Antibody variants against Small redox-active disulfide protein 2

The surface this antibody Fv covers on Small redox-active disulfide protein 2, from Acidaminobacter, takes in a short strand, neighboring loops and helices on either side. All structures and binding effects here are computed, not measured, and may be mistaken.

Target: MLIKIYGHGCDKCEKMYTLVLEILAEKGMEAEVEKVESLMDIYKAGVMTTPAMSIDGTMVYAANAVPGRSSLEALLLKNKG

Starting design: VH: QVQLQQSDAELVKPGASVKISCKASGYLFIFQLMHWAKQKPEQGLEWIGYILPYDGDTKYNEKFKGKATLTADKSSSTAYMQLNSLTSEDSAVYFCKRAGPDHWGQGTTLTVSS VL: DIQMTQSPASLSVSVGETVTITCRASENIDIMLAWYQQKQGKSPQLLVYAASNLADGVPSRFSGSGSGTQYSLKINSLQSEDFGSYYCQHSWNDGITFGGGTRLEIK

Modelled complex:
Amino acid sequence: MLIKIYGHGCDKCEKMYTLVLEILAEKGMEAEVEKVESLMDIYKAGVMTTPAMSIDGTMVYAANAVPGRSSLEALLLKNKG
Amino acid sequence: QVQLQQSDAELVKPGASVKISCKASGYLFIFQLMHWAKQKPEQGLEWIGYILPYDGDTKYNEKFKGKATLTADKSSSTAYMQLNSLTSEDSAVYFCKRAGPDHWGQGTTLTVSS
Amino acid sequence: DIQMTQSPASLSVSVGETVTITCRASENIDIMLAWYQQKQGKSPQLLVYAASNLADGVPSRFSGSGSGTQYSLKINSLQSEDFGSYYCQHSWNDGITFGGGTRLEIK
Repeated sequence: MLIKIYGHGCDKCEKMYTLVLEILAEKGMEAEVEKVESLMDIYKAGVMTTPAMSIDGTMVYAANAVPGRSSLEALLLKNKG
Repeated sequence: QVQLQQSDAELVKPGASVKISCKASGYLFIFQLMHWAKQKPEQGLEWIGYILPYDGDTKYNEKFKGKATLTADKSSSTAYMQLNSLTSEDSAVYFCKRAGPDHWGQGTTLTVSS
Repeated sequence: DIQMTQSPASLSVSVGETVTITCRASENIDIMLAWYQQKQGKSPQLLVYAASNLADGVPSRFSGSGSGTQYSLKINSLQSEDFGSYYCQHSWNDGITFGGGTRLEIK
């Protein structure tokens, strides 16, 4: 499972990244987590709002807010490969 | 795959209110921003605002505060825009658009006429 | 707020000609720009995103370029189906800003 977290220098983006890592560890989920921080790379991926997250190439989250932990956990478990 | 299906054209009288719907399919509706835009005949596009269906958080173009109200129904994967106190200046095609560069609804024509 | 100035407002050309439409941002937008085509009575259709990335299914006669504040959409060997309106768009985190549009008419 490849997770990409999109964000350029934003506190919300760092919070989401940290939270994803914590949930993966707590639930024993194996995943590669990539941080996409270059504005050019973010926009070339079609991302126009951050934080955003894709799982295995599919955009599953795109907003300018961090979801609650339980909602993010459910999202990750629903998309477990 | 991703589809945004908007409600049918509306013909309404000045002073009325209207509620335009945008039903989403083919993606996780609650976790992506839904934008709305207005296009008057022979004019450009104007951004109205967005809603995040997950928590109902909204942001509006200042020009449309008080005119438009954005809501979403998570269970039906449907976003709504209500327009109040309609005048002829509100006659336009209204579009919903998912976050990202692609995926627009087909548009809903609103005609405000006496 | 970022403003997008698009030119020309309208253009009348013959099939087979090459057309260039420009969009100027009021400040640096770092390639955060998309181009849309809109046929009469239809919703906008994505042509280019990230200034130069051609969207899937878009003919190779379309190309985008630019950086900073200056961006262009080029249409080589114009076809009769290319008539309609063209818009540039900028969006980053907040709202969406559209250019004023270019109406492309075929002679």

H: and L: mark the antibody's heavy and light chains, each numbered sequentially, and residues without a prefix belong to the target. Each candidate is made from the working design, the best so far, and compared with it.

Problem: Does H:Q32N/L:I31F/L:M32W/L:W92S do anything to predicted binding?

Solution: Yes, it weakens it greatly, and no reliable pose emerges. The three light-chain residues originally cover the helix from L39 to K44, with L:W92 also reaching M48 and T50. Serine probably cannot replace that broad ring, though any of the four swaps could contribute.

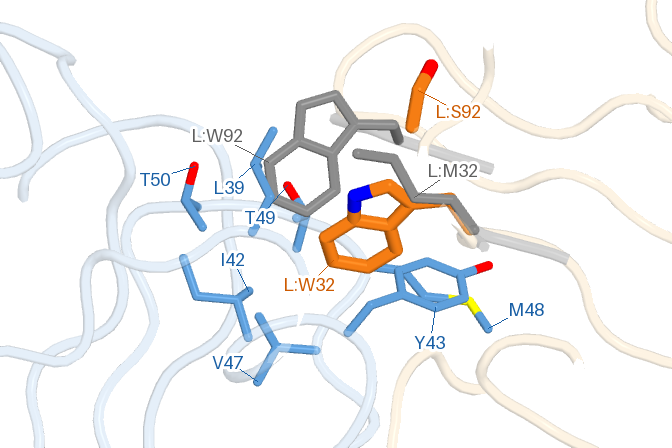
L:W92S and L:M32W laid onto the earlier pose near L39, Y43 and M48, with old side chains gray, new ones orange and target residues blue. The close-ups each come from a single predicted structure, whose polar contacts are dashed; the text follows the consensus of the predictions, so the two can differ.

Problem: What is the predicted binding verdict on H:Q32F?

Solution: Favorable: much stronger binding. In CDR-H1, glutamine hydrogen-bonds to the M59 backbone and touches A62. Phenylalanine gives up that bond but lies along M59, V60, Y61 and A62, suggesting that this strand rewards nonpolar coverage. The swap enters the working design.

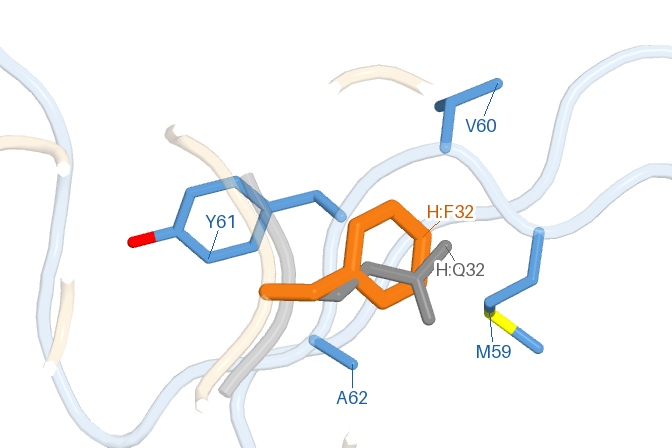
H:Q32F beside M59, V60, Y61 and A62.

Problem: Should H:F32Y/H:Y54W/L:N53H/L:N93H be considered a gain-of-binding variant?

Solution: No, it is predicted to lose binding heavily. The swaps disturb the strand contact, H:Y54's bond to the G68 backbone and L:N93's bonds to T50. With no trustworthy pose, the blame cannot be divided.

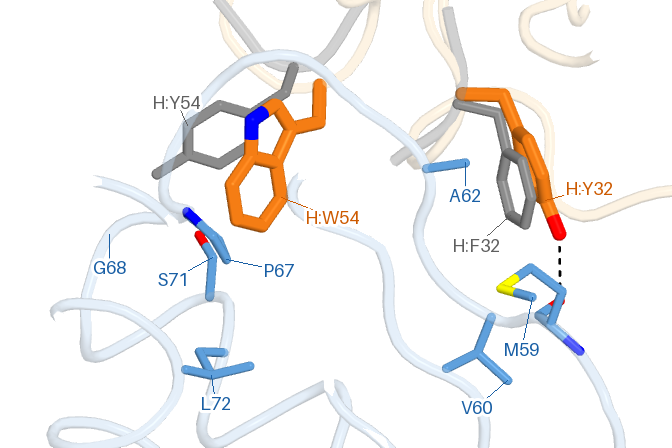
H:F32Y and H:Y54W with M59, V60, A62, P67, G68 and S71.

Problem: Is H:F32N/H:L33Q/H:D57A/L:A55G expected to let the binder engage the target more strongly?

Solution: No, far less strongly. H:N32 only grazes A62. H:Q33 gains a hydrogen bond to T49 but loses leucine's packing on T49 and A63 and its backbone bond to A62. The other two positions make no lasting contact, so stripping nonpolar side chains from CDR-H1 is the likely cause.

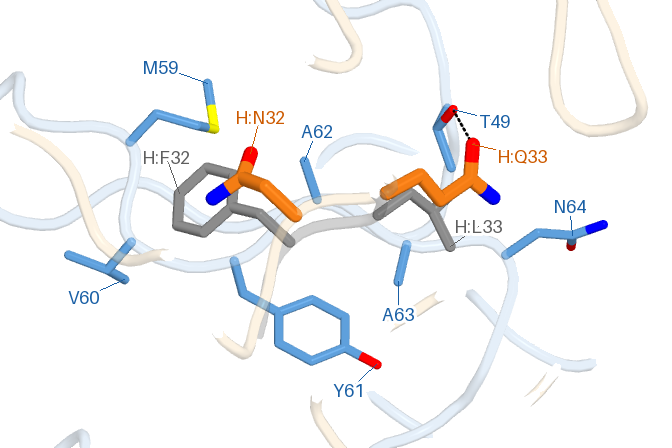
H:L33Q and H:F32N near T49 and the stretch from M59 to N64.

Problem: What verdict would you give H:F32Y for binding the target?

Solution: Unfavorable; predicted binding falls sharply. Tyrosine hydrogen-bonds to the M59 backbone, as glutamine did, but no longer packs against M59 or Y61, and contacts with M48 and K44 drop away elsewhere. Accommodating the hydroxyl may shift the ring and the whole pose.

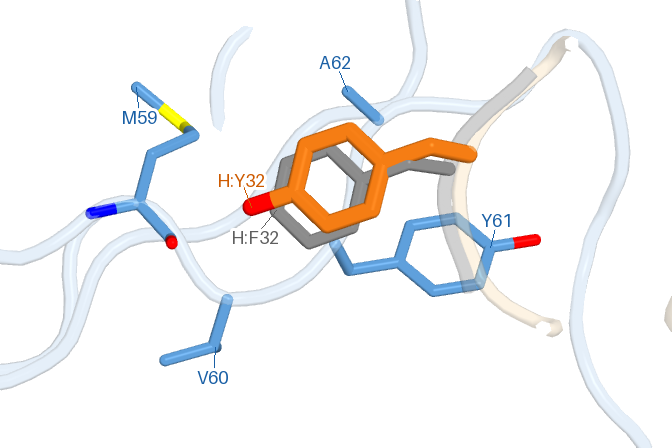
H:F32Y beside M59, V60, Y61 and A62.

Problem: Is H:L52Q bad news for predicted binding?

Solution: No, neither good nor bad. Both side chains rest on A63 from CDR-H2, so this contact seems to tolerate a polar group. The working design keeps leucine.

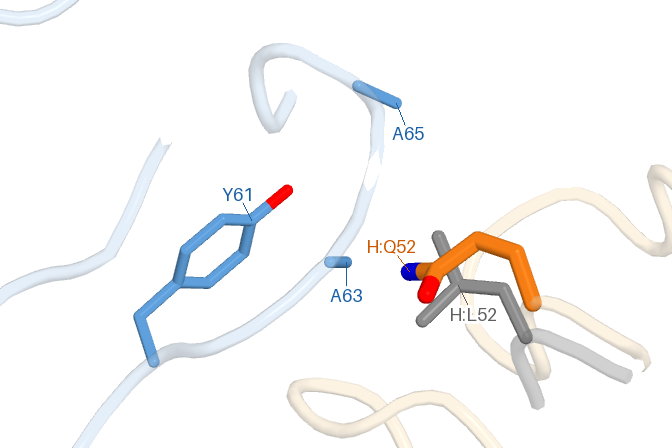
H:L52Q near Y61, A63 and A65.

Problem: Does H:F31Y/H:L33M/L:D30G/L:S91I do anything to predicted binding?

Solution: Yes, it weakens it greatly. H:Y31 trades packing on S71 for a bond to its backbone, H:M33 extends to N64, and L:G30 loses faint contact with L39 and Y43. L:I91 still meets M48, but neighboring L:W92 leaves I42. Crowding in CDR-L3 is possible, though no swap is isolated.

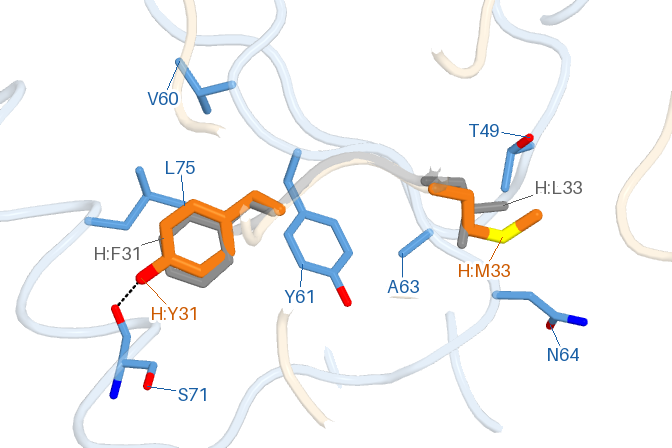
H:F31Y and H:L33M with T49, Y61, A63, N64, S71 and L75.

Problem: What is the predicted binding verdict on H:L28I/H:F31E/H:L33G/L:N53G?

Solution: Unfavorable: much weaker binding, with no dependable pose. Beforehand, H:L28 and H:F31 both lean on helix residue L75, H:F31 also covers Y61, and H:L33 covers T49 and A63. Putting a charge on this largely nonpolar surface while deleting a leucine side chain plausibly undoes the fit.

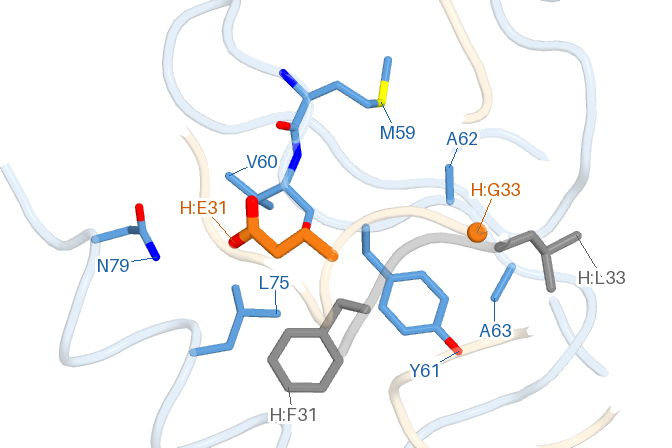
H:F31E and H:L33G laid onto the earlier pose near Y61, A62, A63 and L75.

Problem: Should L:N53E be considered a gain-of-binding variant?

Solution: Yes, it is predicted to gain binding. Asparagine in CDR-L2 hardly reaches K44, whereas the longer glutamate lies against it, and its negative charge probably suits the lysine. Although L:S91 loses its packing on M48, the swap joins the working design.

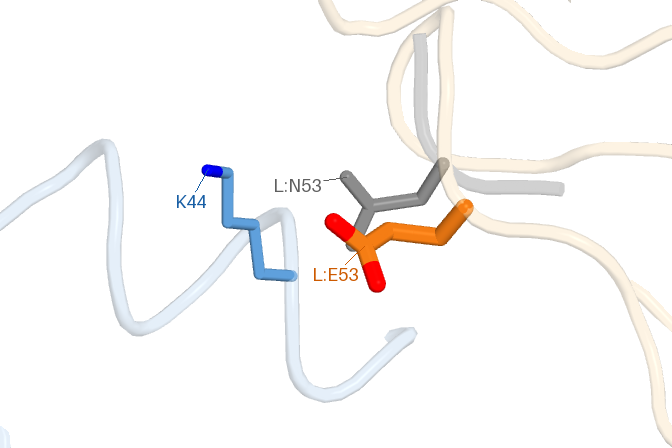
L:N53E beside K44.

Problem: Is H:F31H/L:I31Q/L:W92M/L:N93S expected to let the binder engage the target more strongly?

Solution: No, far less strongly, and the pose is uncertain. The original residues cover Y61 and L75, cover M40 and Y43, span L39 to T50, and hydrogen-bond to M48 and T50, respectively. Smaller or more polar replacements probably weaken several anchors at once.

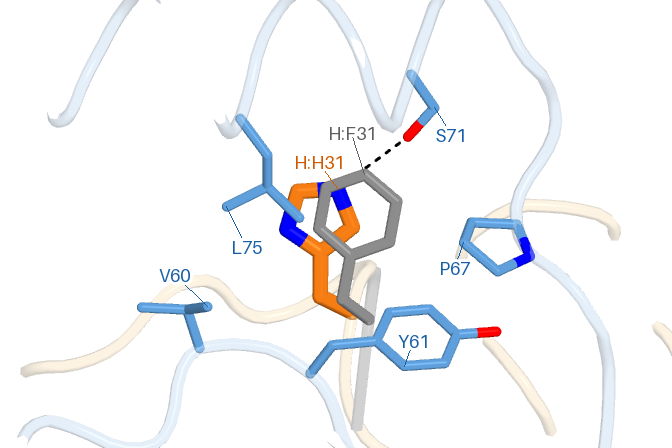
H:F31H near V60, Y61, P67, S71 and L75.

Problem: What verdict would you give L:S91Y for binding the target?

Solution: Unfavorable; predicted binding falls sharply. Tyrosine presses on M48, which serine only brushes, but L:W92 loses L39 and I42, and L:A50 loses K44. The large ring appears to push the light chain off the helix, despite a new bond from L:Y49 to the K44 backbone.

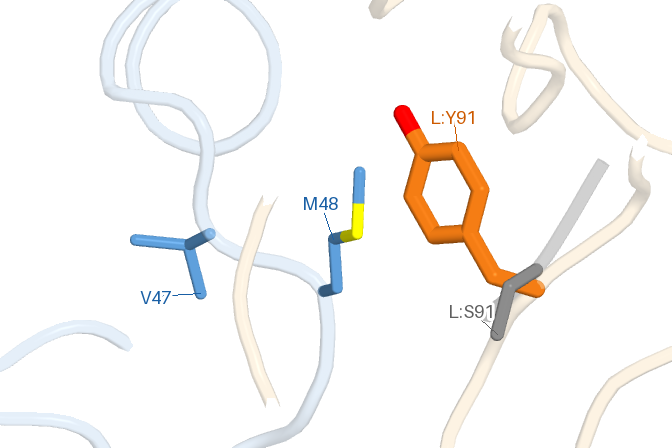
L:S91Y beside V47 and M48.

Problem: Is H:D55S bad news for predicted binding?

Solution: No, it makes little difference. Neither residue holds a steady contact from this CDR-H2 position, and a hydrogen bond gained between H:Y54 and S71 brings no clear benefit. Aspartate stays.

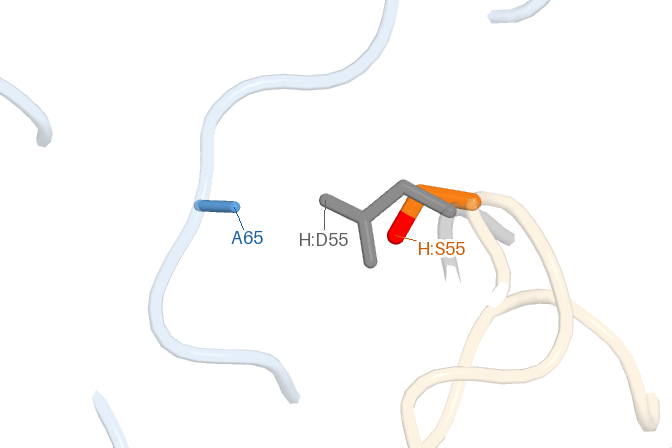
H:D55S near A65.

Problem: Does H:L52Y/H:Y54E/H:A99T/L:S52D do anything to predicted binding?

Solution: Yes, it strengthens it. H:Y52 keeps leucine's contact with A63, adds Y61 and A65, and hydrogen-bonds to Y61. H:E54 loses P67 but bonds to S71 as well as the G68 backbone. In CDR-H3, H:T99 packs against T49 and A62, where alanine just grazed A62. L:D52 forms a salt bridge with K44, which serine did not steadily touch. The credit belongs to the set, and all four enter the working design.

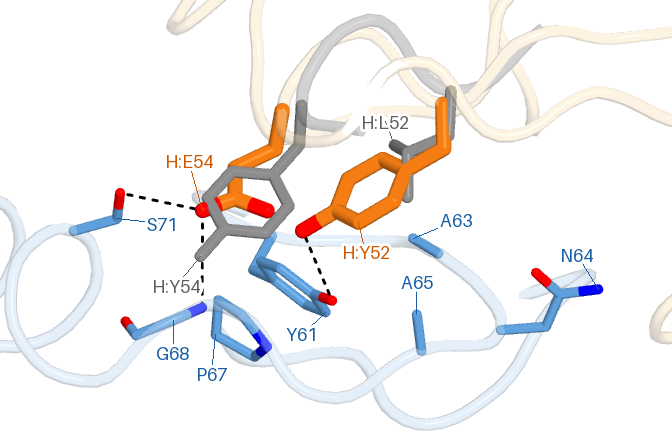
H:Y54E and H:L52Y with Y61, A63, A65, G68 and S71.

Problem: What is the predicted binding verdict on H:E54N?

Solution: Indifferent: no real change. The shorter asparagine loses the bonds to G68 and S71 and only skims S71. Those bonds may be worth little in competition with water. Glutamate stays.

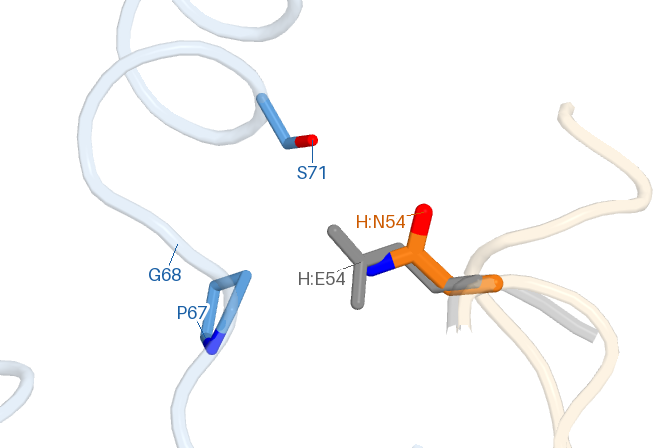
H:E54N near P67, G68 and S71.

Problem: Should H:L33F be considered a gain-of-binding variant?

Solution: No, it is predicted to lose binding. Phenylalanine keeps the A62 backbone bond and the A63 contact but exchanges T49 for N64. L:N93 also loses its packing on T49, and H:Y50 its bond to N64. Leucine's shape seems to fit better between these loops.

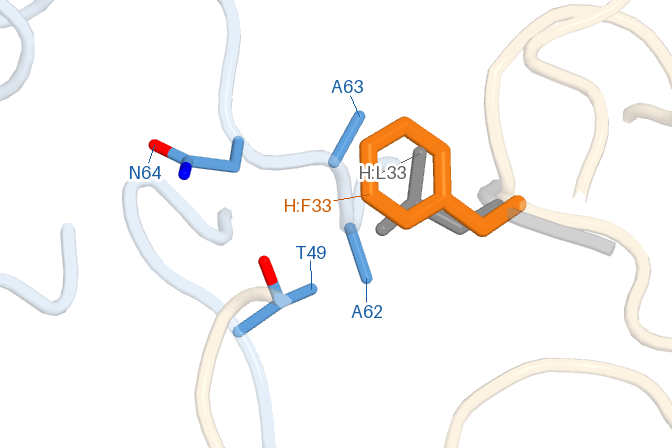
H:L33F among T49, A62, A63 and N64.

Problem: Is H:Y50L expected to let the binder engage the target more strongly?

Solution: No, about as strongly. Leucine cannot make tyrosine's hydrogen bond from CDR-H2 to N64, but L:D94 supplies one, perhaps compensating, while L:N93 shifts toward N64. Tyrosine stays.

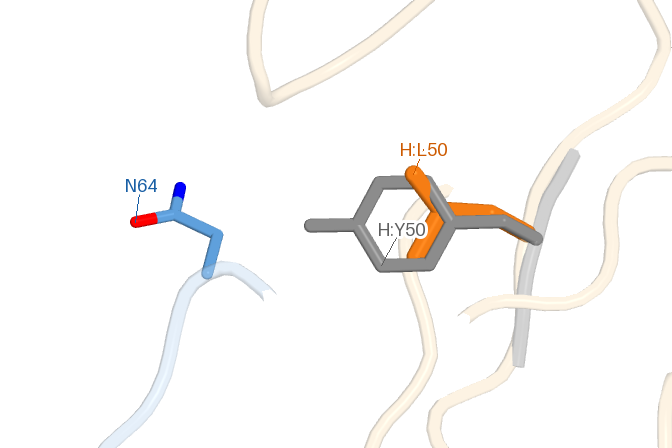
H:Y50L near N64.

Problem: What verdict would you give L:S91N for binding the target?

Solution: Neutral; predicted binding is flat. Asparagine contacts M48 more fully than serine and seems small enough to leave L:W92 undisturbed. The extra contact brings no evident gain, so serine stays.

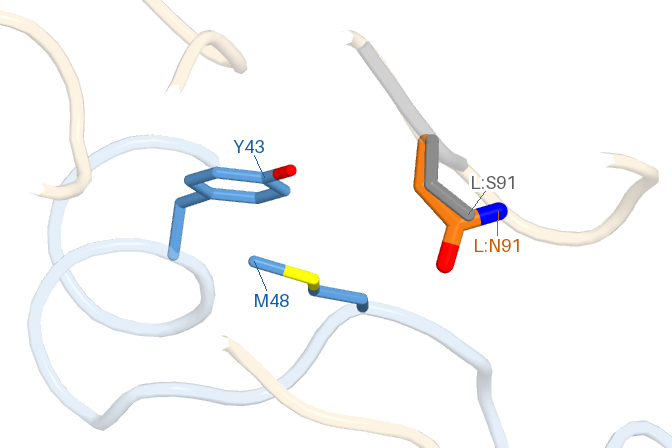
L:S91N near Y43 and M48.

The best design overall carries H:Q32F, L:N53E and H:L52Y/H:Y54E/H:A99T/L:S52D. It is predicted to bind far better than the start, with a confidently modelled interface.

Final design: VH: QVQLQQSDAELVKPGASVKISCKASGYLFIFFLMHWAKQKPEQGLEWIGYIYPEDGDTKYNEKFKGKATLTADKSSSTAYMQLNSLTSEDSAVYFCKRTGPDHWGQGTTLTVSS VL: DIQMTQSPASLSVSVGETVTITCRASENIDIMLAWYQQKQGKSPQLLVYAADELADGVPSRFSGSGSGTQYSLKINSLQSEDFGSYYCQHSWNDGITFGGGTRLEIK

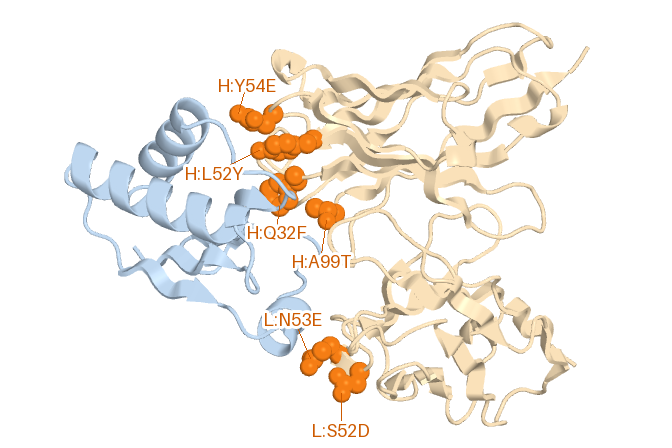
The final complex, with the target pale blue, the binder pale orange and side chains that differ from the start as orange spheres.

The predictions favor nonpolar CDR-H1 side chains along the target's strand and nearby surface: phenylalanine at H:32 over M59 to A62, and leucine at H:33 against T49 and A63. They also favor acidic CDR-L2 residues by K44, where L:D52 and L:E53 both form salt bridges in the final model. Tyrosine at H:52 and threonine at H:99 add packing, though their benefit is seen only within a set. H:F31 on Y61 and L75, L:W92 across L39 to T50, and L:N93 bonded to M48 through T50 look worth keeping, but are changed only in groups.

The models argue against tyrosine or polar side chains at H:32, phenylalanine at H:33 and a bulky ring at L:91. H:50, H:54 and H:55 tolerate the single swaps tried, and an added hydrogen bond appears not to repay lost packing.